# Mutating an antibody Fv against a Rhodospirillales thioredoxin family protein

The target, a thioredoxin family protein from Rhodospirillales: MRRLAIILALLPCLAAQAAWADELVMFERSGCSWCERWHREVGQAYPNSSESAQAPLRVVSLDRARPGDLKNLGPIRFTPTFVVIACGQEKGRITGYPGAMHFWGLLDSLLERPAAC

The starting Fv, with heavy (HC) and light (LC) chains each numbered sequentially: VH: DVQLQESGPSLVKPSQTLSLTCSVTGDSRSSHFWSWIRKFPGNRLEYMGYVHNSGTTSYNPSLKSRISITRDTSKNQYYLDLNSVTTEDTATYYCANLYRFYWGQGTLVTVSA VL: DIVLTQSPATLSVTPGNSVSLSCRASQSVFNFLHWYQQKSHESPRLLIKAVSTRASGIPSRFSGSGSGTDFTLSINSVETEDFGMYFCQQSSGDLVTFGGGTKLEIK

A model of the two together, with the target as the first chain:
Amino acid sequence: MRRLAIILALLPCLAAQAAWADELVMFERSGCSWCERWHREVGQAYPNSSESAQAPLRVVSLDRARPGDLKNLGPIRFTPTFVVIACGQEKGRITGYPGAMHFWGLLDSLLERPAAC
Amino acid sequence: DVQLQESGPSLVKPSQTLSLTCSVTGDSRSSHFWSWIRKFPGNRLEYMGYVHNSGTTSYNPSLKSRISITRDTSKNQYYLDLNSVTTEDTATYYCANLYRFYWGQGTLVTVSA
Amino acid sequence: DIVLTQSPATLSVTPGNSVSLSCRASQSVFNFLHWYQQKSHESPRLLIKAVSTRASGIPSRFSGSGSGTDFTLSINSVETEDFGMYFCQQSSGDLVTFGGGTKLEIK
């Protein structure tokens, strides 16, 4: 009896958290040297970062059809392009890779923006 | 308010390792990387490098063989080690976040026999 | 390395007058150019970020302009509290660099 009540109380909290998780979408293309540089300098460490806990990385290739949930984003004209998504909406983007320190700073600024939801 | 405070010895002998600590207090949860900068006598500022909370670093190439920047995120502390110092390493040392523009008050380190 | 050359090295001014400080970069830094004030025994204080954006709490008498390689910090009607060192800083690449500074002093 008490265990079932605890489980029911936790389910709404878990669903709410999952619905509001940010996502970092990286758009890349085969042969992109700036994309390769980002993967070496930032990408290897990203899974262990506090930024990734808030916004897990999703890598999307422009060589393939854009996933349906990303069709509402505006044009992606350069690789790499990084889009922070919150509640299914673009929160902001970083076009190009400006080096690791500047990338971390831009990302941190985007992540602190309030979500539209 | 984010506050940064440098600490460590004010006098170091040549050939030793200069070791400094940056302690960060206040609401710094949206700031995940920290830099070290030094100001020489005569007002020349030099960027030394940064560490990200994940452990990723980047160093000024002029210091690359001598510098180590590390962190302990559980203590919100960031460390500078500069090996094999000479009198030319005498400077005021700052920790900073150069994207949020937070600066510590600075600590003068003199390298003298 | 991107060299930032500040001029003049020293600028003497009577309070109430206006001044301009120059920062020139050895190559384009786009808009990643920032201005700091540093008084004796204090840490650098951000005045202007990204060429022309005043930092929070900075009086409107401070303004920045320029692009590419040639940048200017302007102080309209200098006040006694404005005396001190002024530095430009660029962050357009992985290696951050600073200018040599301009000392603003009372005439």

All structures and binding effects below are computed predictions, not measurements.

## 1. HC Y99F

The model predicts improved binding for HC Y99F over the starting Fv. In CDR-H3, both tyrosine and phenylalanine rest against target H102, G105 and L106. With the contacts unchanged, my inference is that this largely nonpolar patch suits a ring without a hydroxyl. This mutant becomes the template, the design on which further mutations are made and against which they are judged.

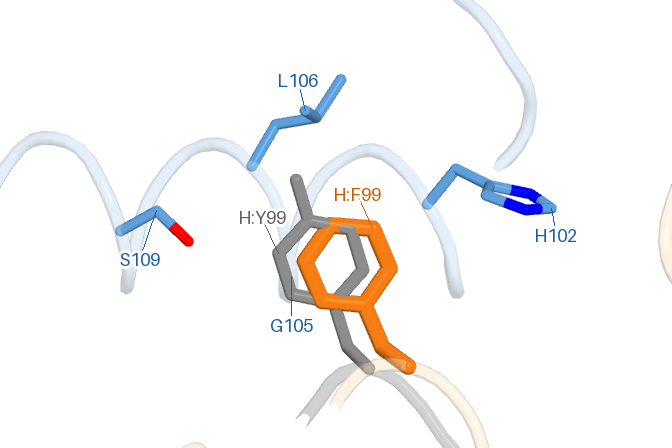
HC Y99F beside target H102, G105, L106 and S109, with the old side chain gray, the new one orange and target residues blue. Only one of the repeated predictions is pictured each time, with dashes for its possible hydrogen bonds; some don't hold up in repeat predictions, and the text doesn't count them.

## 2. HC H52N + S54D

Introducing HC H52N + S54D sharply lowers predicted affinity. In the template's CDR-H2, H52 hydrogen-bonds to target E51 and leans on W104, while HC S54 sits against target A45 and S49. The mutant cannot be placed reliably. Losing the histidine ring could hurt, as could bringing an aspartate near target E51, but the two effects cannot be separated. The template stays.

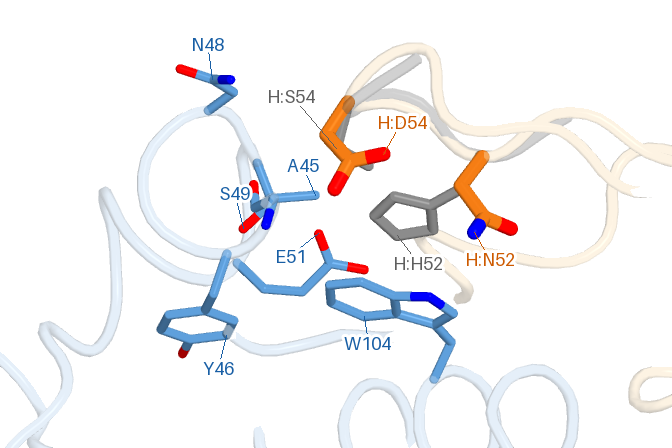
HC H52N + S54D laid onto the earlier design's pose, near target A45, S49, E51 and W104.

## 3. HC N53L + R100Y

In the HC N53L + R100Y mutant, the modelled hold on the target is much weaker. HC N53 in CDR-H2 hydrogen-bonds to target S50, including its backbone, and HC R100 in CDR-H3 forms a salt bridge with target E112. Leucine has no side-chain hydrogen bonds to offer and tyrosine has no positive charge, so either could explain why no dependable binding mode emerges. Both mutations are dropped.

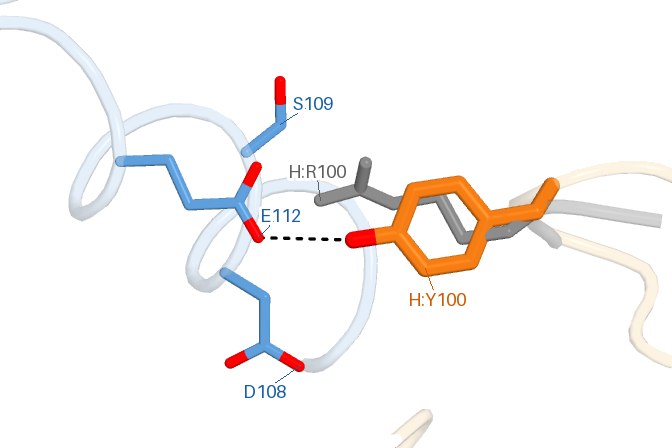
HC R100Y with target D108, S109 and E112.

## 4. HC H52M + R100H + LC F32Q

HC H52M + R100H + LC F32Q is predicted to be a far worse binder than the template. It alters the HC H52 hydrogen bond to target E51, the HC R100 salt bridge to target E112, and the CDR-L1 ring lying against target H102. Methionine is a poor hydrogen-bond partner, histidine is short and mostly neutral, and glutamine lacks an aromatic face. The mutant's position is too uncertain to assign blame, and it is discarded.

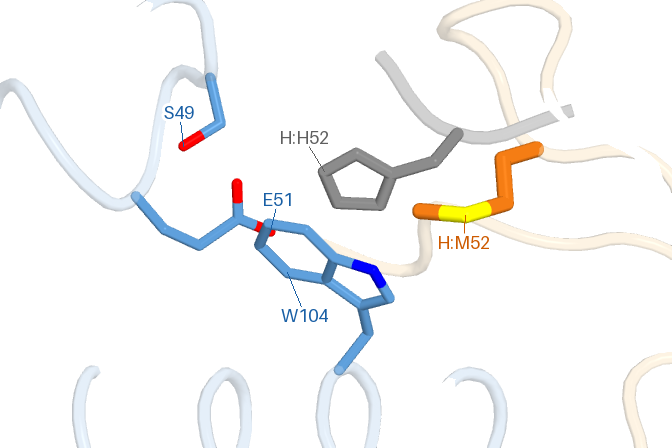
HC H52M with target S49, E51 and W104.

## 5. HC S30G + LC S91H

HC S30G + LC S91H is likely detrimental to binding relative to the template. Glycine removes a faint CDR-H1 contact with target E112. In CDR-L3, serine only grazes target M101 and H102, whereas histidine settles against H102. That added contact does not explain the decline; a looser CDR-H1 or a poorly accommodated histidine might. Neither mutation is kept.

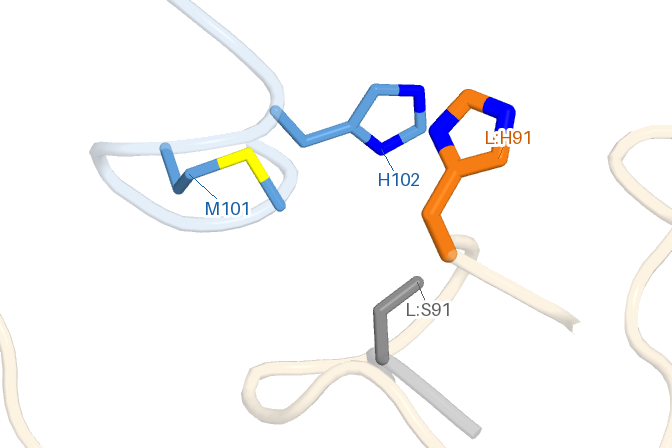
LC S91H with target M101 and H102.

## 6. HC S31P + F99L

For HC S31P + F99L, the model returns impaired binding. Proline loses a marginal contact with target D108 and may constrain CDR-H1. Leucine keeps target H102 and picks up M101, but gives up G105 and L106, which the phenylalanine covers. Reduced coverage of that helix is a plausible cost, though the proline could equally be responsible. The template is unchanged.

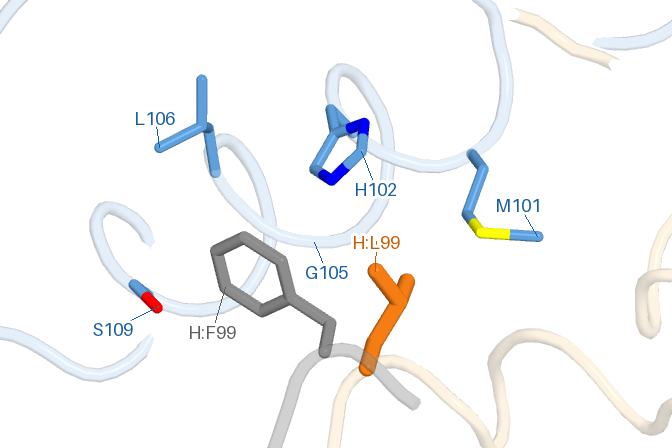
HC F99L with target M101, H102, G105 and L106.

## 7. LC S91D + L95S

Introducing LC S91D + L95S raises predicted affinity. Where serine merely brushes target M101 and H102, LC D91 nestles against M101 and makes a backbone hydrogen bond with H102. LC position 95 has no lasting target contact as either residue. D91 is therefore the more obvious contributor, although L95S could reshape CDR-L3. The gain comes despite LC D94 now lying near the like-charged target E41. Both mutations enter the template.

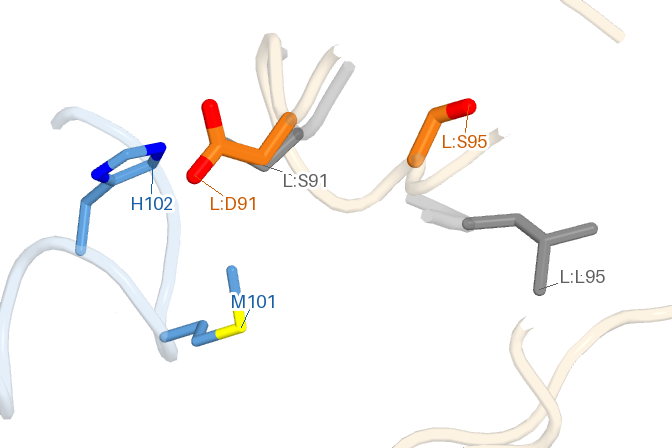
LC S91D + L95S with target M101 and H102.

## 8. HC F33R + LC F32G

With HC F33R + LC F32G, the computed hold on the target is far weaker, and the model finds no convincing placement. HC F33 in CDR-H1 covers target M101, W104 and G105, and LC F32 lies against target H102. Arginine brings charge to a hydrophobic patch, while glycine removes a side chain altogether. Either could be damaging, and the pair is rejected.

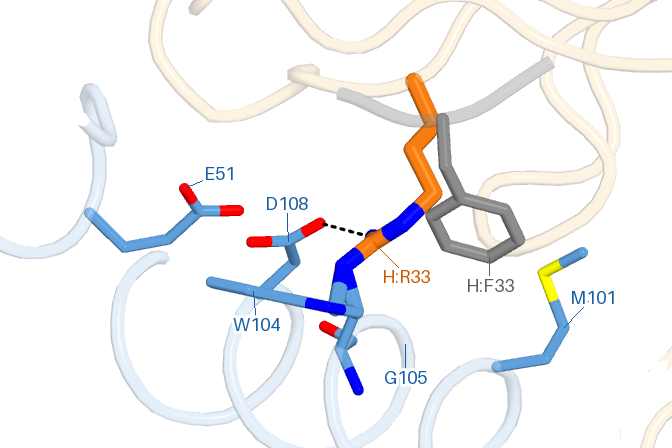
HC F33R with target E51, M101, W104, G105 and D108.

## 9. HC H32N

HC H32N is expected to bind about as well as the template. The CDR-H1 histidine rests against target E51; asparagine preserves that contact and adds hydrogen bonds to target S50, E51 and D108. Why do they bring no gain? Possibly they only replace bonds these polar groups would otherwise make with water. The template keeps H32.

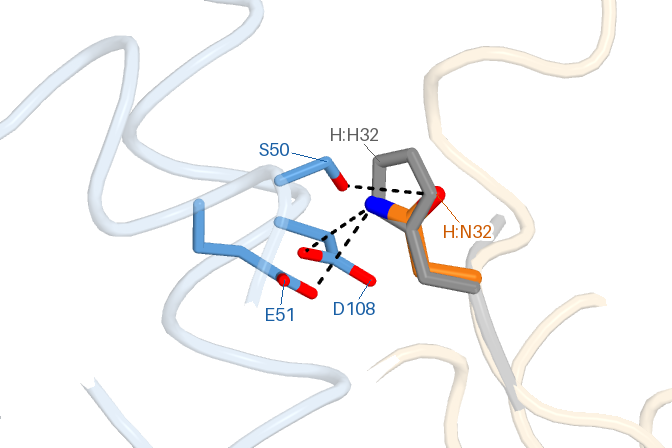
HC H32N with target S50, E51 and D108.

## 10. HC S58N + LC G93F

HC S58N + LC G93F is likely beneficial for binding. HC position 58 in CDR-H2 makes no consistent target contact before or after. LC G93 only skims target P98 and H102, but phenylalanine reaches W34 and sits against P98, both good partners for an aromatic ring. That new surface probably outweighs the contact LC V96 loses with target M101, although G93F is not tested alone. Both mutations carry forward.

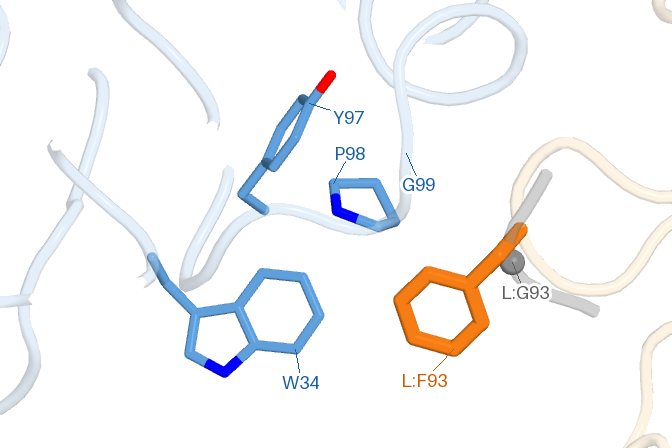
LC G93F with target W34, Y97, P98 and G99.

## 11. HC F33T + LC L33F

The prediction for HC F33T + LC L33F is improved binding. HC T33 only lightly touches target M101 and W104, where phenylalanine lay against both and G105. LC position 33 in CDR-L1 has no stable target contact either way. The contacts do not explain this gain, though relief of crowding or altered loop support is conceivable. The HC F33 ring is evidently dispensable in this context, and both mutations join the template.

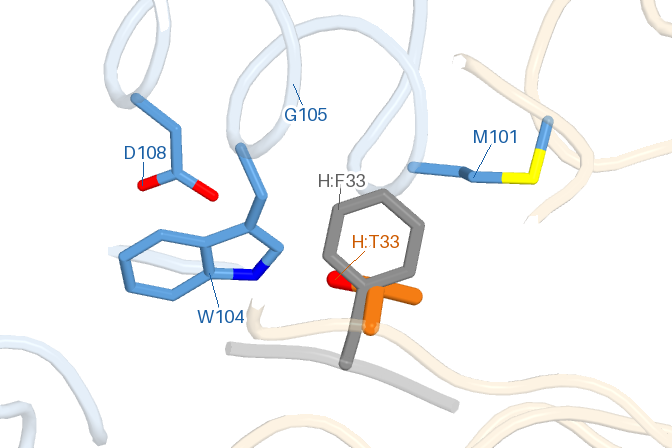
HC F33T with target M101, W104, G105 and D108.

## 12. HC F99I + LC S92F

Introducing HC F99I + LC S92F leaves predicted affinity about the same. Like leucine in mutant 6, isoleucine contacts target M101 and H102 but lets go of G105 and L106. LC position 92 remains without a regular target partner.

Nearby, LC F93 gains target R37, Y97 and G99, while HC L98 and LC D91 lose target M101, and D91 loses its hydrogen bond to target H102. These changes may cancel, so the result does not show that isoleucine alone matches phenylalanine. The template stands.

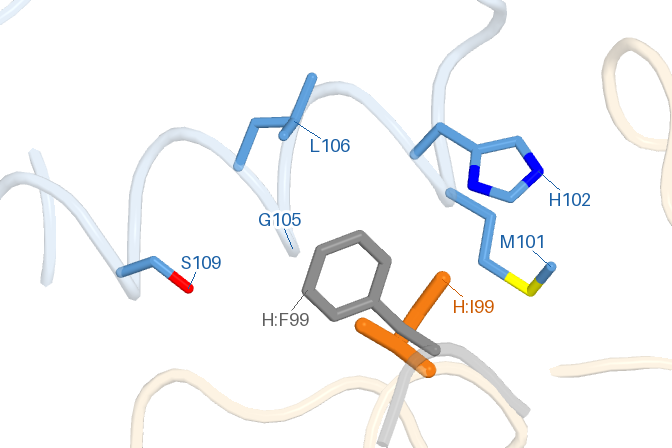
HC F99I with target M101, H102, G105 and L106.

## 13. HC Y50R

In the HC Y50R mutant, the predicted grip on the target is much weaker. The CDR-H2 tyrosine sits against target M101, and with arginine there the complex cannot be modelled with confidence. This single mutation accounts for the loss, presumably by replacing an aromatic surface with a charge beside a hydrophobic methionine. Y50R is discarded.

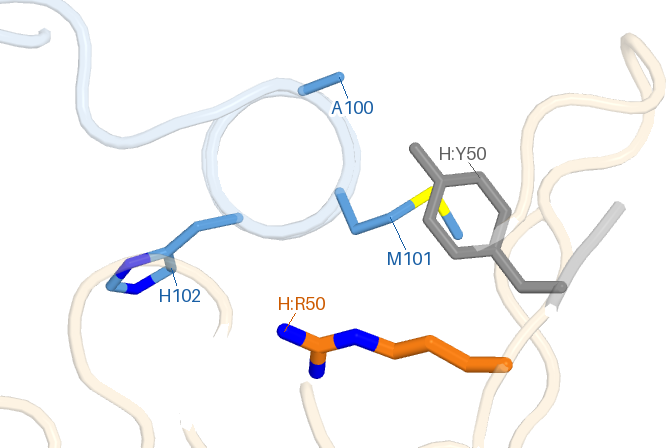
HC Y50R with target A100, M101 and H102.

## 14. HC S31E + LC D94M

HC S31E + LC D94M is a far poorer predicted binder than the template. HC E31 trades a slight contact with target D108 for an unfavorable approach to E112. LC D94, despite its proximity to target E41, fits against G99 and A100 and hydrogen-bonds to the backbone of A100 and M101. Methionine removes that repulsion but only grazes target R37, E41 and A100.

HC N53 also loses hydrogen bonds to target E51 and the S50 backbone, and LC D91 loses its packing against target H102. New repulsion and lost anchoring may both contribute. Neither mutation is retained.

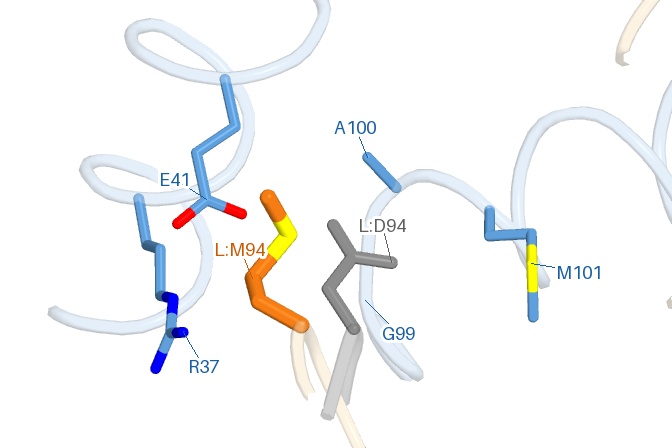
LC D94M with target R37, E41, G99, A100 and M101.

## 15. HC N53K + S54I

HC N53K + S54I is likely very detrimental to binding. HC N53 hydrogen-bonds to target S50 and E51, whereas lysine finds no lasting partner despite that nearby acid. HC I54 keeps target A45 and S49 and exchanges N48 for W104. Elsewhere, HC H32 gains target D108 and HC F99 loses target L106. I suspect the lost asparagine bonds matter most, consistent with mutant 3, though neither mutant isolates position 53. The template stays.

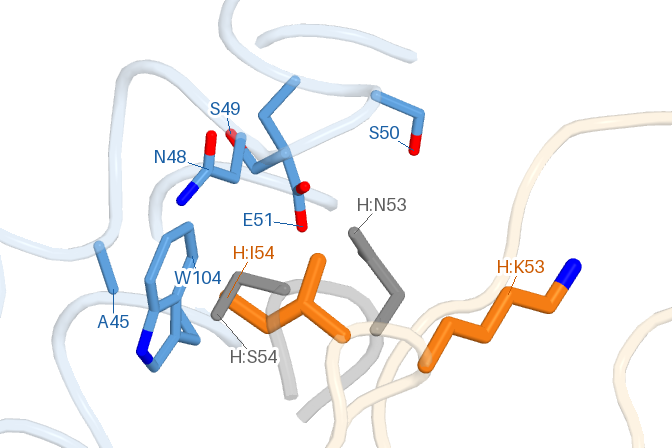
HC N53K + S54I with target A45, N48, S49, S50, E51 and W104.

## 16. HC S30Y + Y50W + LC F93Q

The model gives improved binding for HC S30Y + Y50W + LC F93Q. HC Y30 gives up the serine's hydrogen bond to target E112 but lies against both L111 and E112. HC W50 extends the contact with target M101 to A100, in keeping with an aromatic preference there. LC Q93 retains target W34, loses P98 and adds a hydrogen bond to R37. Any of these could contribute, and all are kept.

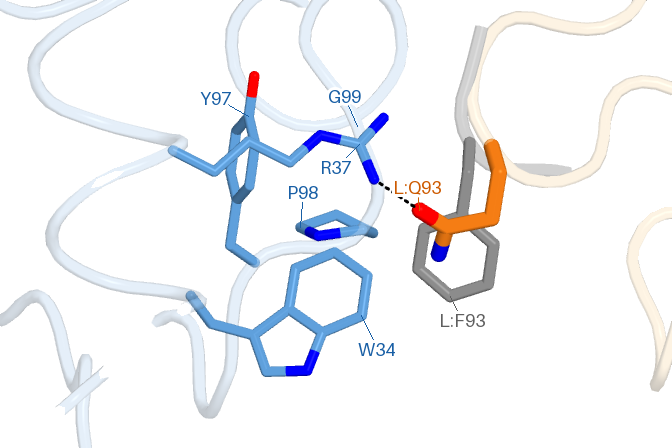
LC F93Q with target W34, R37, Y97, P98 and G99.

## The resulting design and what the target wants

Mutant 16 is the best overall, with a confidently modelled interface and far better predicted binding than the start. It carries HC S30Y + F33T + Y50W + S58N + Y99F and LC L33F + S91D + G93Q + L95S.

Its sequence: VH: DVQLQESGPSLVKPSQTLSLTCSVTGDSRYSHTWSWIRKFPGNRLEYMGWVHNSGTTNYNPSLKSRISITRDTSKNQYYLDLNSVTTEDTATYYCANLFRFYWGQGTLVTVSA VL: DIVLTQSPATLSVTPGNSVSLSCRASQSVFNFFHWYQQKSHESPRLLIKAVSTRASGIPSRFSGSGSGTDFTLSINSVETEDFGMYFCQQDSQDSVTFGGGTKLEIK

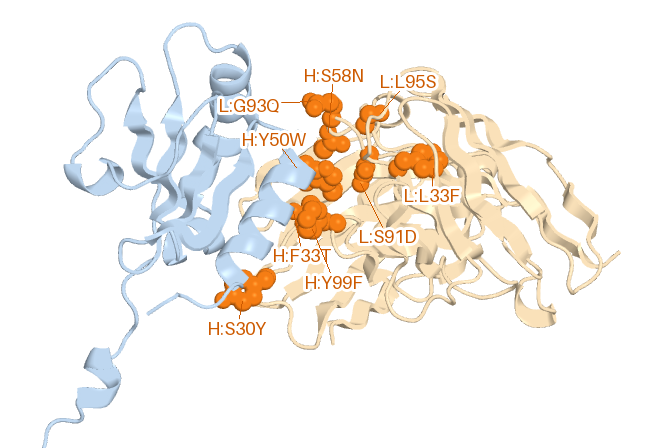
The whole final complex, with the target pale blue, the binder pale orange and side chains that differ from the start as orange spheres.

The predictions favor nonpolar coverage of the target helix from A100 to L106: an aromatic at HC 50 over A100 and M101, HC L98 against M101, phenylalanine rather than tyrosine at HC 99, and LC F32 beside target H102. HC 33 can be as small as threonine.

Around this core, they favor well-placed polar groups. HC H52 and N53 bond to the target's S50–E51 stretch, with small HC S54 alongside, and HC R100 pairs with target E112. LC D91 engages target H102, while LC D94 holds the backbone of target A100 and M101. At the edges, the favored designs reach target W34 with phenylalanine or glutamine at LC 93, and the best adds HC Y30 against target L111.

The predictions argue against arginine at HC 50. More tentatively, since the evidence comes from combined mutations, they disfavor arginine at HC 33, acids at HC 31 or 54 near target glutamates, and replacing HC H52, N53, R100 or LC F32 and D94.